The target is a four-helix bundle protein from Nostocales: MKEYSIQLYRDLKVWQEAMDLAENVYKITKSFPEETYDITSQIRHIAISVAAKIAEGYGRRIRGEYIQLLYVAQGYLKELETYLLLAIKLELESLQTINSVLNECESVGKLLFLLISTLENKTY

The starting binder is a nanobody: QVQLQESGGGLVQAGGSLRLSCVASGRIDSNDIVVWFRQAPGKERKFVAAIIRGITLYAESVKGRFTISRDNAKNTVHLQMNSLKPEDTAVYYCHSWNPETNQEYWGKGTQVTVSS

Computed backbone of the complex, before any changes:
Amino acid sequence: MKEYSIQLYRDLKVWQEAMDLAENVYKITKSFPEETYDITSQIRHIAISVAAKIAEGYGRRIRGEYIQLLYVAQGYLKELETYLLLAIKLELESLQTINSVLNECESVGKLLFLLISTLENKTY
Amino acid sequence: QVQLQESGGGLVQAGGSLRLSCVASGRIDSNDIVVWFRQAPGKERKFVAAIIRGITLYAESVKGRFTISRDNAKNTVHLQMNSLKPEDTAVYYCHSWNPETNQEYWGKGTQVTVSS
């Protein structure tokens, strides 16, 4: 009945929140000046990569491969945080707006940590 | 204390080239974000280029003409500036920032003047 892992990854809370995070990054970067488009382009790419790697990992049959791709998603999340902090330093958006997105990064990070920990502790 | 020192500025004709260097007096972590800013007289300081662990980012006004690079062995970041225009005239500042420690350093600036 449920033969395709693609549909089931959409039920993952962490994937749903990573998609919301990517949407919010897209929205706040609409206000970034054209002069800084390299930053806009890079930050958007990183943001969607978090969700993409979660989905890719879910599609793997081997648990170790799933866990490895979740670590890659965690790496993209840390890169996203770095670019959001850079956006503050470059005054590309308000501190309040960026901090709201950083809080979403923290939420996704906690869900990623929980999922990885569950998979690493799973025996039998 | 870490100090940043810019060099390589000067007077050049439009269409010419300059190579700016930013040298740290102490060790700069390879994870530090290095940013070049410029400030024209009476204007706000503006982003020019950044390098983050090998990822290079540019302001649209300089893309294709300027190249940022890092030489970790010499603890130096360079800004190669080609096809210079009068609107590139500014004081150029080097900035280094470690996002983990929140340590940041500024250089004193180097003047670039592009004559028509």

The site combines a target loop, Glu34 to Thr36, with two helical stretches. One contributes Tyr37, Asp38, Ile39 and Gln42, and the other Thr82, Tyr83, Leu85, Leu86, Lys89 and Leu90. The nanobody meets this surface with CDR2, CDR3 and part of its framework. Numbering runs sequentially along each chain, without an antibody numbering scheme.

All structures and binding outcomes here come from computation, and none has been measured. Each variant is built on the running best and compared with it, beginning with the starting nanobody.

## Variant 1: I55L

What happens when the binder's Ile55, in CDR2, becomes its isomer leucine?

Prediction: The variant falls far behind in silico. Ile55 only grazes the target's Gln42 and Tyr83, yet with leucine the complex cannot be modelled reliably. Such light contact does not explain the loss. Moving the side-chain branch away from the β-carbon may alter the shape of CDR2.

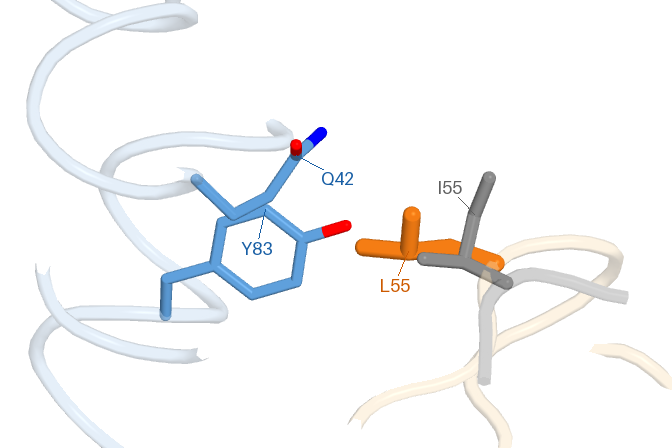
I55L beside the target's Gln42 and Tyr83, with the old side chain in gray, the new one in orange and target residues in blue. In every panel, a dashed line is a polar contact in that particular model; the text counts only contacts that most of the models share.

## Variant 2: W97Y

Can tyrosine stand in for the binder's Trp97 in CDR3?

Prediction: W97Y is expected to reduce affinity sharply. Trp97 lies against the target's Leu85, Leu86 and Lys89, while the variant has no dependable placement. Tyrosine's smaller, more polar ring probably covers this largely hydrophobic patch less well than an indole.

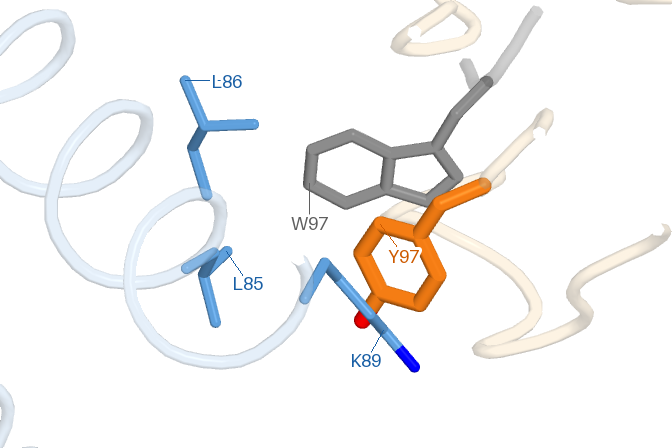
W97Y with the target's Leu85, Leu86 and Lys89.

## Variant 3: E104S

What follows from replacing the binder's Glu104, in CDR3, with serine?

Prediction: The variant comes out ahead and becomes the running best. Glu104 forms a salt bridge with the target's Lys89, whereas Ser104 makes no lasting contact, so the contacts do not account for the gain. Exposed salt bridges can contribute little, because pairing costs both side chains hydration and freedom of movement.

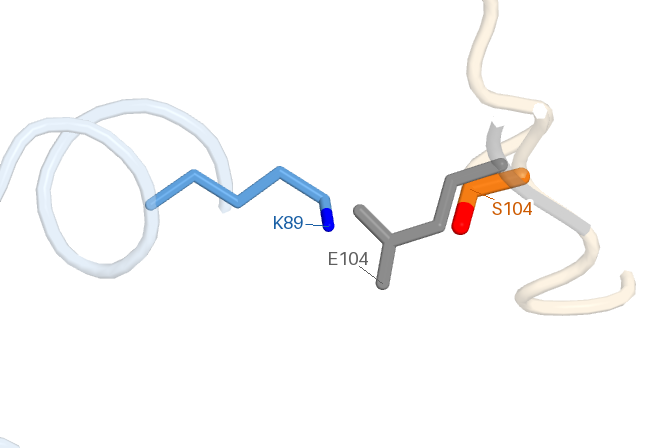
E104S with the target's Lys89.

## Variant 4: W97Y

How does W97Y fare now that the binder carries Ser104?

Prediction: Computed affinity is again much lower. In the running best, Trp97 still rests on the target's Leu85, Leu86 and Lys89, and with tyrosine the binding arrangement is uncertain. The preference for tryptophan therefore does not seem to depend on Glu104.

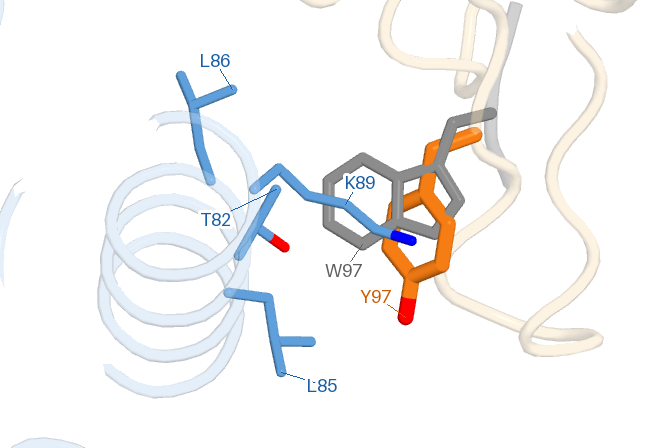
W97Y with the target's Thr82, Leu85, Leu86 and Lys89.

## Variant 5: L57I

Is isoleucine interchangeable with the binder's Leu57 in CDR2?

Prediction: The variant underperforms by a wide margin in silico. Leu57 nestles against the target's Asp38, Gln42 and Tyr83, bridging both helical stretches, but isoleucine yields no trustworthy complex. The two residues share size and hydrophobicity, which suggests that shape matters here.

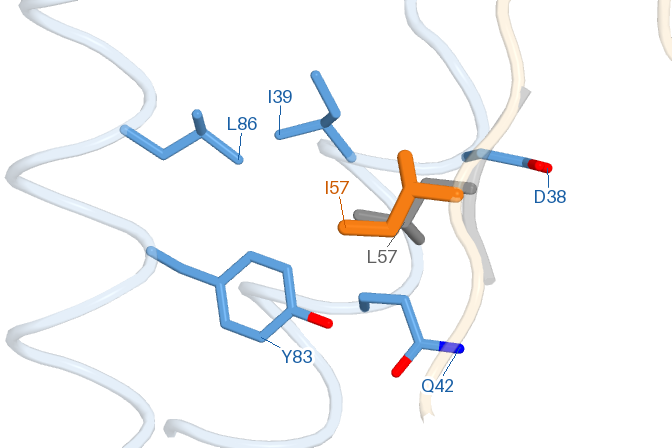
L57I with the target's Asp38, Ile39, Gln42, Tyr83 and Leu86.

## Variant 6: L57D

What does aspartate do at binder position 57?

Prediction: L57D is expected to reduce affinity greatly, and the binder's position on the target is left unresolved. Aspartate branches much as leucine does, but it would remove the nonpolar surface facing the target's Tyr83 and put a negative charge near the target's Asp38. Both effects could contribute.

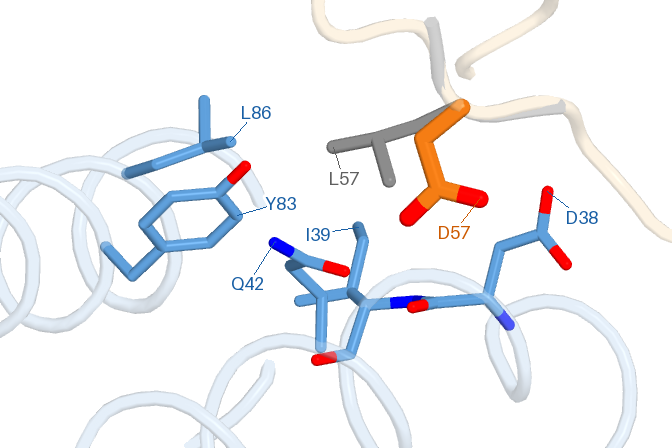
L57D laid onto the earlier design's pose, with the target's Asp38, Ile39, Gln42, Tyr83 and Leu86.

## Variant 7: I55T

How does the binder respond to threonine in place of Ile55?

Prediction: The modelled interface improves, and I55T joins E104S in the running best. Thr55 brushes the target's Gln42 and Tyr83 just as isoleucine does, so no new contact explains the result. Threonine keeps the β-branch that leucine lacks, and its hydroxyl may suit a position at the edge of the interface.

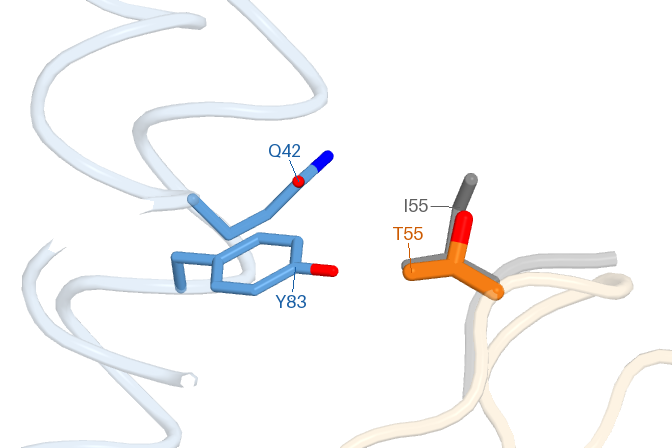
I55T with the target's Gln42 and Tyr83.

## Variant 8: I52W and L57W

What is the effect of tryptophan at both positions 52 and 57 of the binder's CDR2?

Prediction: The pair comes out far behind, with no reliable binding mode. In the running best, Ile52 and Leu57 both lean on the target's Tyr83, and Leu57 also meets Asp38. Two indoles may overcrowd this space, although their separate effects are unknown.

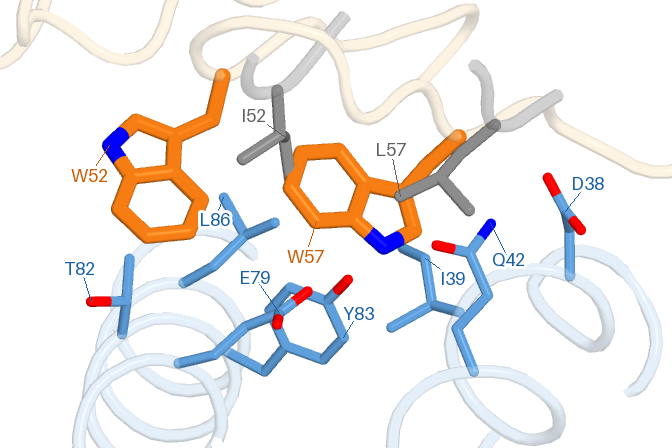
I52W and L57W with nearby target residues, including Asp38, Gln42, Thr82 and Tyr83.

## Variant 9: T55S and W97Q

What happens when the binder takes serine at 55 and glutamine at 97 together?

Prediction: Modelled affinity is far lower, and no convincing complex emerges. Serine removes the β-branch from a residue that skims the target's Gln42 and Tyr83. Glutamine replaces the ring lying on the target's Leu85, Leu86 and Lys89 with a flexible polar chain. The tyrosine results make W97Q a plausible cause, but neither change is isolated.

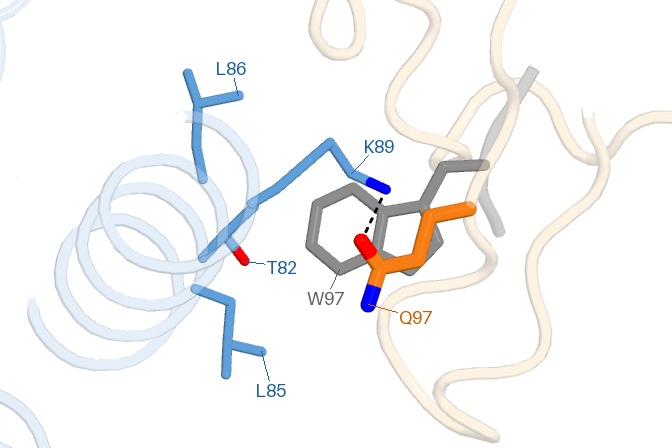
W97Q with the target's Thr82, Leu85, Leu86 and Lys89.

## Variant 10: W97Y

What does W97Y do in a binder carrying both Thr55 and Ser104?

Prediction: The modelled interface deteriorates, though less severely than in the earlier tests. This time the contacts can be read: Tyr97 keeps the target's Leu85 and Lys89 but loses Leu86. The binder's Ile33 gains contact with the target's Thr82, apparently without making up the difference. Reaching Leu86 may be part of tryptophan's advantage.

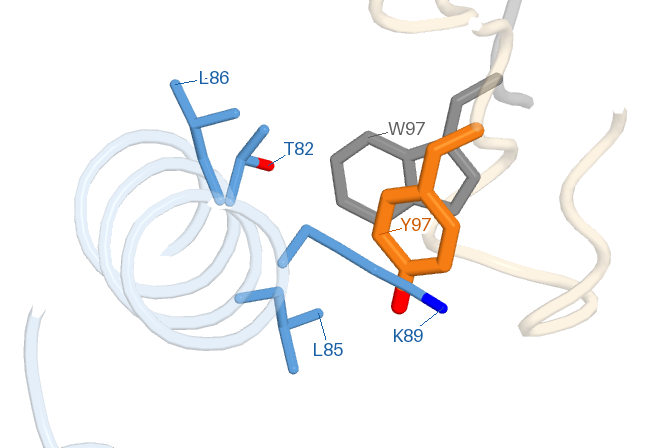
W97Y shown with target residues Thr82, Leu85, Leu86 and Lys89.

## Variant 11: L57R

How does arginine fare in place of the binder's Leu57?

Prediction: The variant underperforms heavily in silico and cannot be placed with confidence. Leu57 sits against the target's Asp38 and Tyr83. Arginine could in principle pair with Asp38, but it is long and costly to bury. As with isoleucine and aspartate, the likely problem is the loss of leucine's particular nonpolar fit.

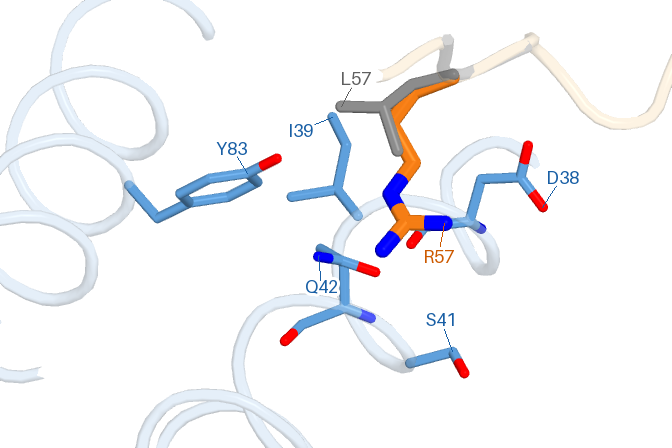
L57R laid onto the earlier design's pose, with the target's Asp38, Ile39, Ser41, Gln42 and Tyr83.

## Variant 12: W97Y and T101A

What results from combining W97Y with T101A in the binder's CDR3?

Prediction: The variant comes out behind, as W97Y alone does on this background. Tyr97 again holds the target's Leu85 and Lys89 without Leu86, and neither residue at 101 steadily touches the target.

Elsewhere, the binder's Ile33 reaches the target's Thr82 and Leu86, and its Ser104 hydrogen-bonds to Lys89, while its Lys63 stops packing against Asp38. These rearrangements do not appear to compensate for the missing tryptophan.

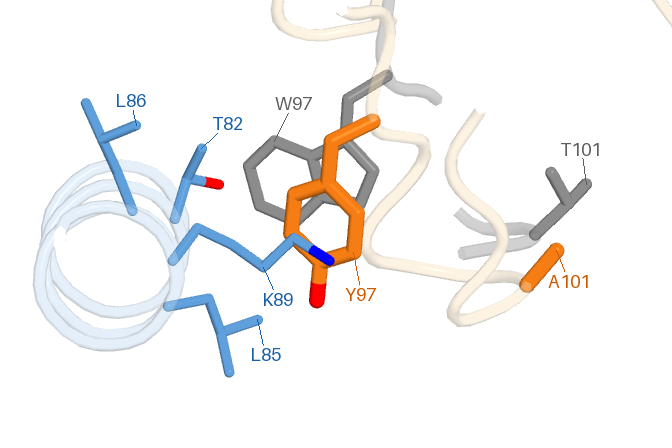
W97Y and T101A with the target's Thr82, Leu85, Leu86 and Lys89.

## Variant 13: L57R and Y58W

What happens when L57R is paired with Y58W in the binder's CDR2?

Prediction: Expected affinity is much lower, and the complex is poorly defined. Leu57 contacts the target's Asp38 and Tyr83, while Tyr58 makes a backbone hydrogen bond to Asp38 that tryptophan could in principle keep. L57R alone already causes a large predicted loss, so this says little about Y58W, except that it offers no rescue.

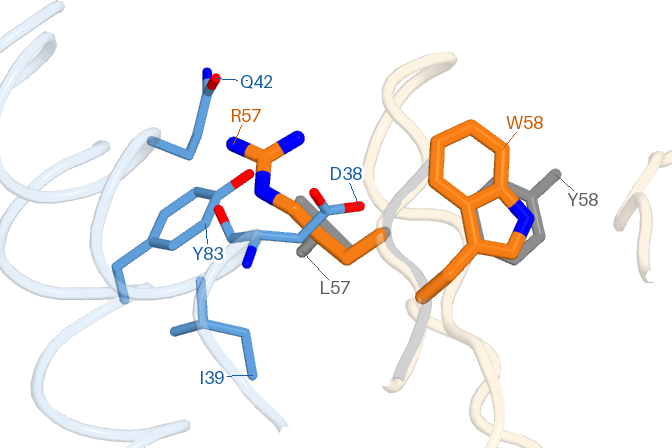
L57R and Y58W laid onto the earlier design's pose, with the target's Asp38, Ile39, Gln42 and Tyr83.

## Variant 14: I28L and I52V

How does the binder fare with I28L in CDR1 and I52V in CDR2?

Prediction: The pair is expected to enhance affinity, and both changes enter the running best. Position 28 has no steady target contact before or after. Val52 keeps isoleucine's contact with the target's Tyr83 using one carbon fewer. A better fit there or a shift in CDR1 is conceivable, but the contacts show no cause, and neither change can be credited alone.

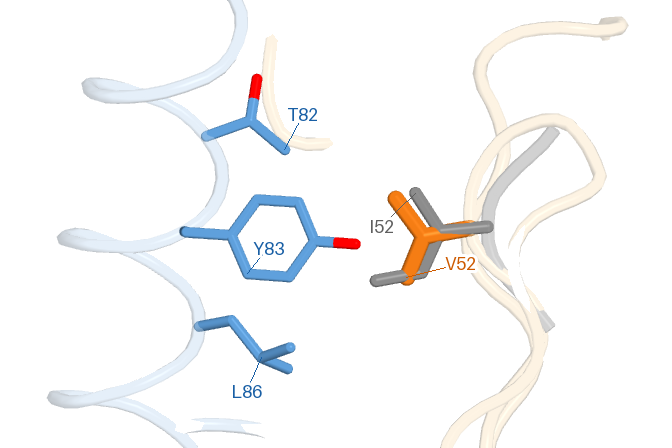
I52V with the target's Thr82, Tyr83 and Leu86.

## Variant 15: W97V

What does valine do in place of the binder's Trp97?

Prediction: Computed affinity is lower. Like tyrosine, Val97 touches the target's Leu85 and Lys89 but misses Leu86. The binder's Ile33 picks up the target's Thr82 and Leu86, and its Leu57 picks up Ile39, yet the variant still trails. Hydrophobicity alone seems insufficient without the breadth of the indole.

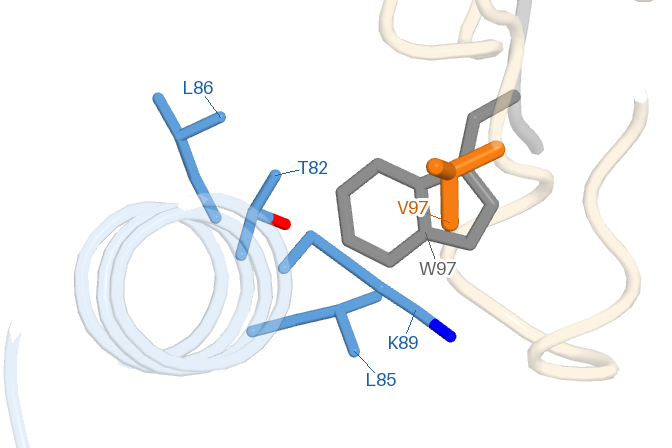
W97V with the target's Thr82, Leu85, Leu86 and Lys89.

## Variant 16: S104D

What is the effect of aspartate in place of the binder's Ser104?

Prediction: The variant is about level in silico, and the running best keeps serine. Ser104 only just reaches the target's Lys89, whereas Asp104 forms a salt bridge with it. Negative charge is thus tolerated, but the bridge brings no evident benefit. Glutamate's earlier disadvantage may have more to do with its length than its charge.

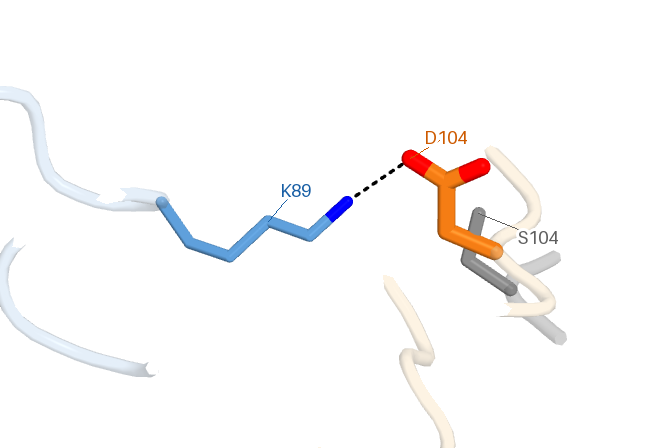
S104D with the target's Lys89.

## What the target wants

The best design overall is variant 14, which carries I28L, I52V, I55T and E104S. It comes out far ahead of the start in the prediction, with a confidently modelled interface.

Its sequence is: QVQLQESGGGLVQAGGSLRLSCVASGRLDSNDIVVWFRQAPGKERKFVAAIVRGTTLYAESVKGRFTISRDNAKNTVHLQMNSLKPEDTAVYYCHSWNPETNQSYWGKGTQVTVSS

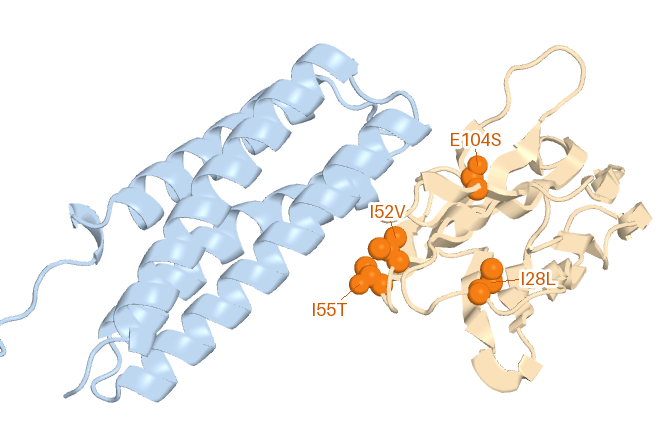
The final complex, with the target in pale blue, the binder in pale orange and side chains that differ from the start as orange spheres.

The predictions favor two hydrophobic anchors on the binder. Trp97 supplies a broad ring across the target's Leu85, Leu86 and Lys89, and Leu57 fits against the target's Asp38, Gln42 and Tyr83. Every variant that replaces either is computed to do worse.

Other binder positions support these anchors, though none is changed on its own. Phe37 and Phe47 cover the target's Leu90, Phe47 also meets Ile39, and His95 hydrogen-bonds to Lys89. Ala59, Glu60 and Ser61 engage the target's Glu35, the latter two through hydrogen bonds involving the backbone. The target's Asp38 makes a backbone hydrogen bond with Tyr58 and a salt bridge with Lys63, although the like charge of Glu60 lies close by.

Around this core, the predictions favor compact side chains on the binder: threonine at 55, serine or aspartate at 104, and valine at 52, tested only together with Leu28. They argue against leucine at 55, smaller residues at 97, charge or altered branching at 57, and paired tryptophans at 52 and 57. They also give no reason to pursue a salt bridge from position 104 to the target's Lys89.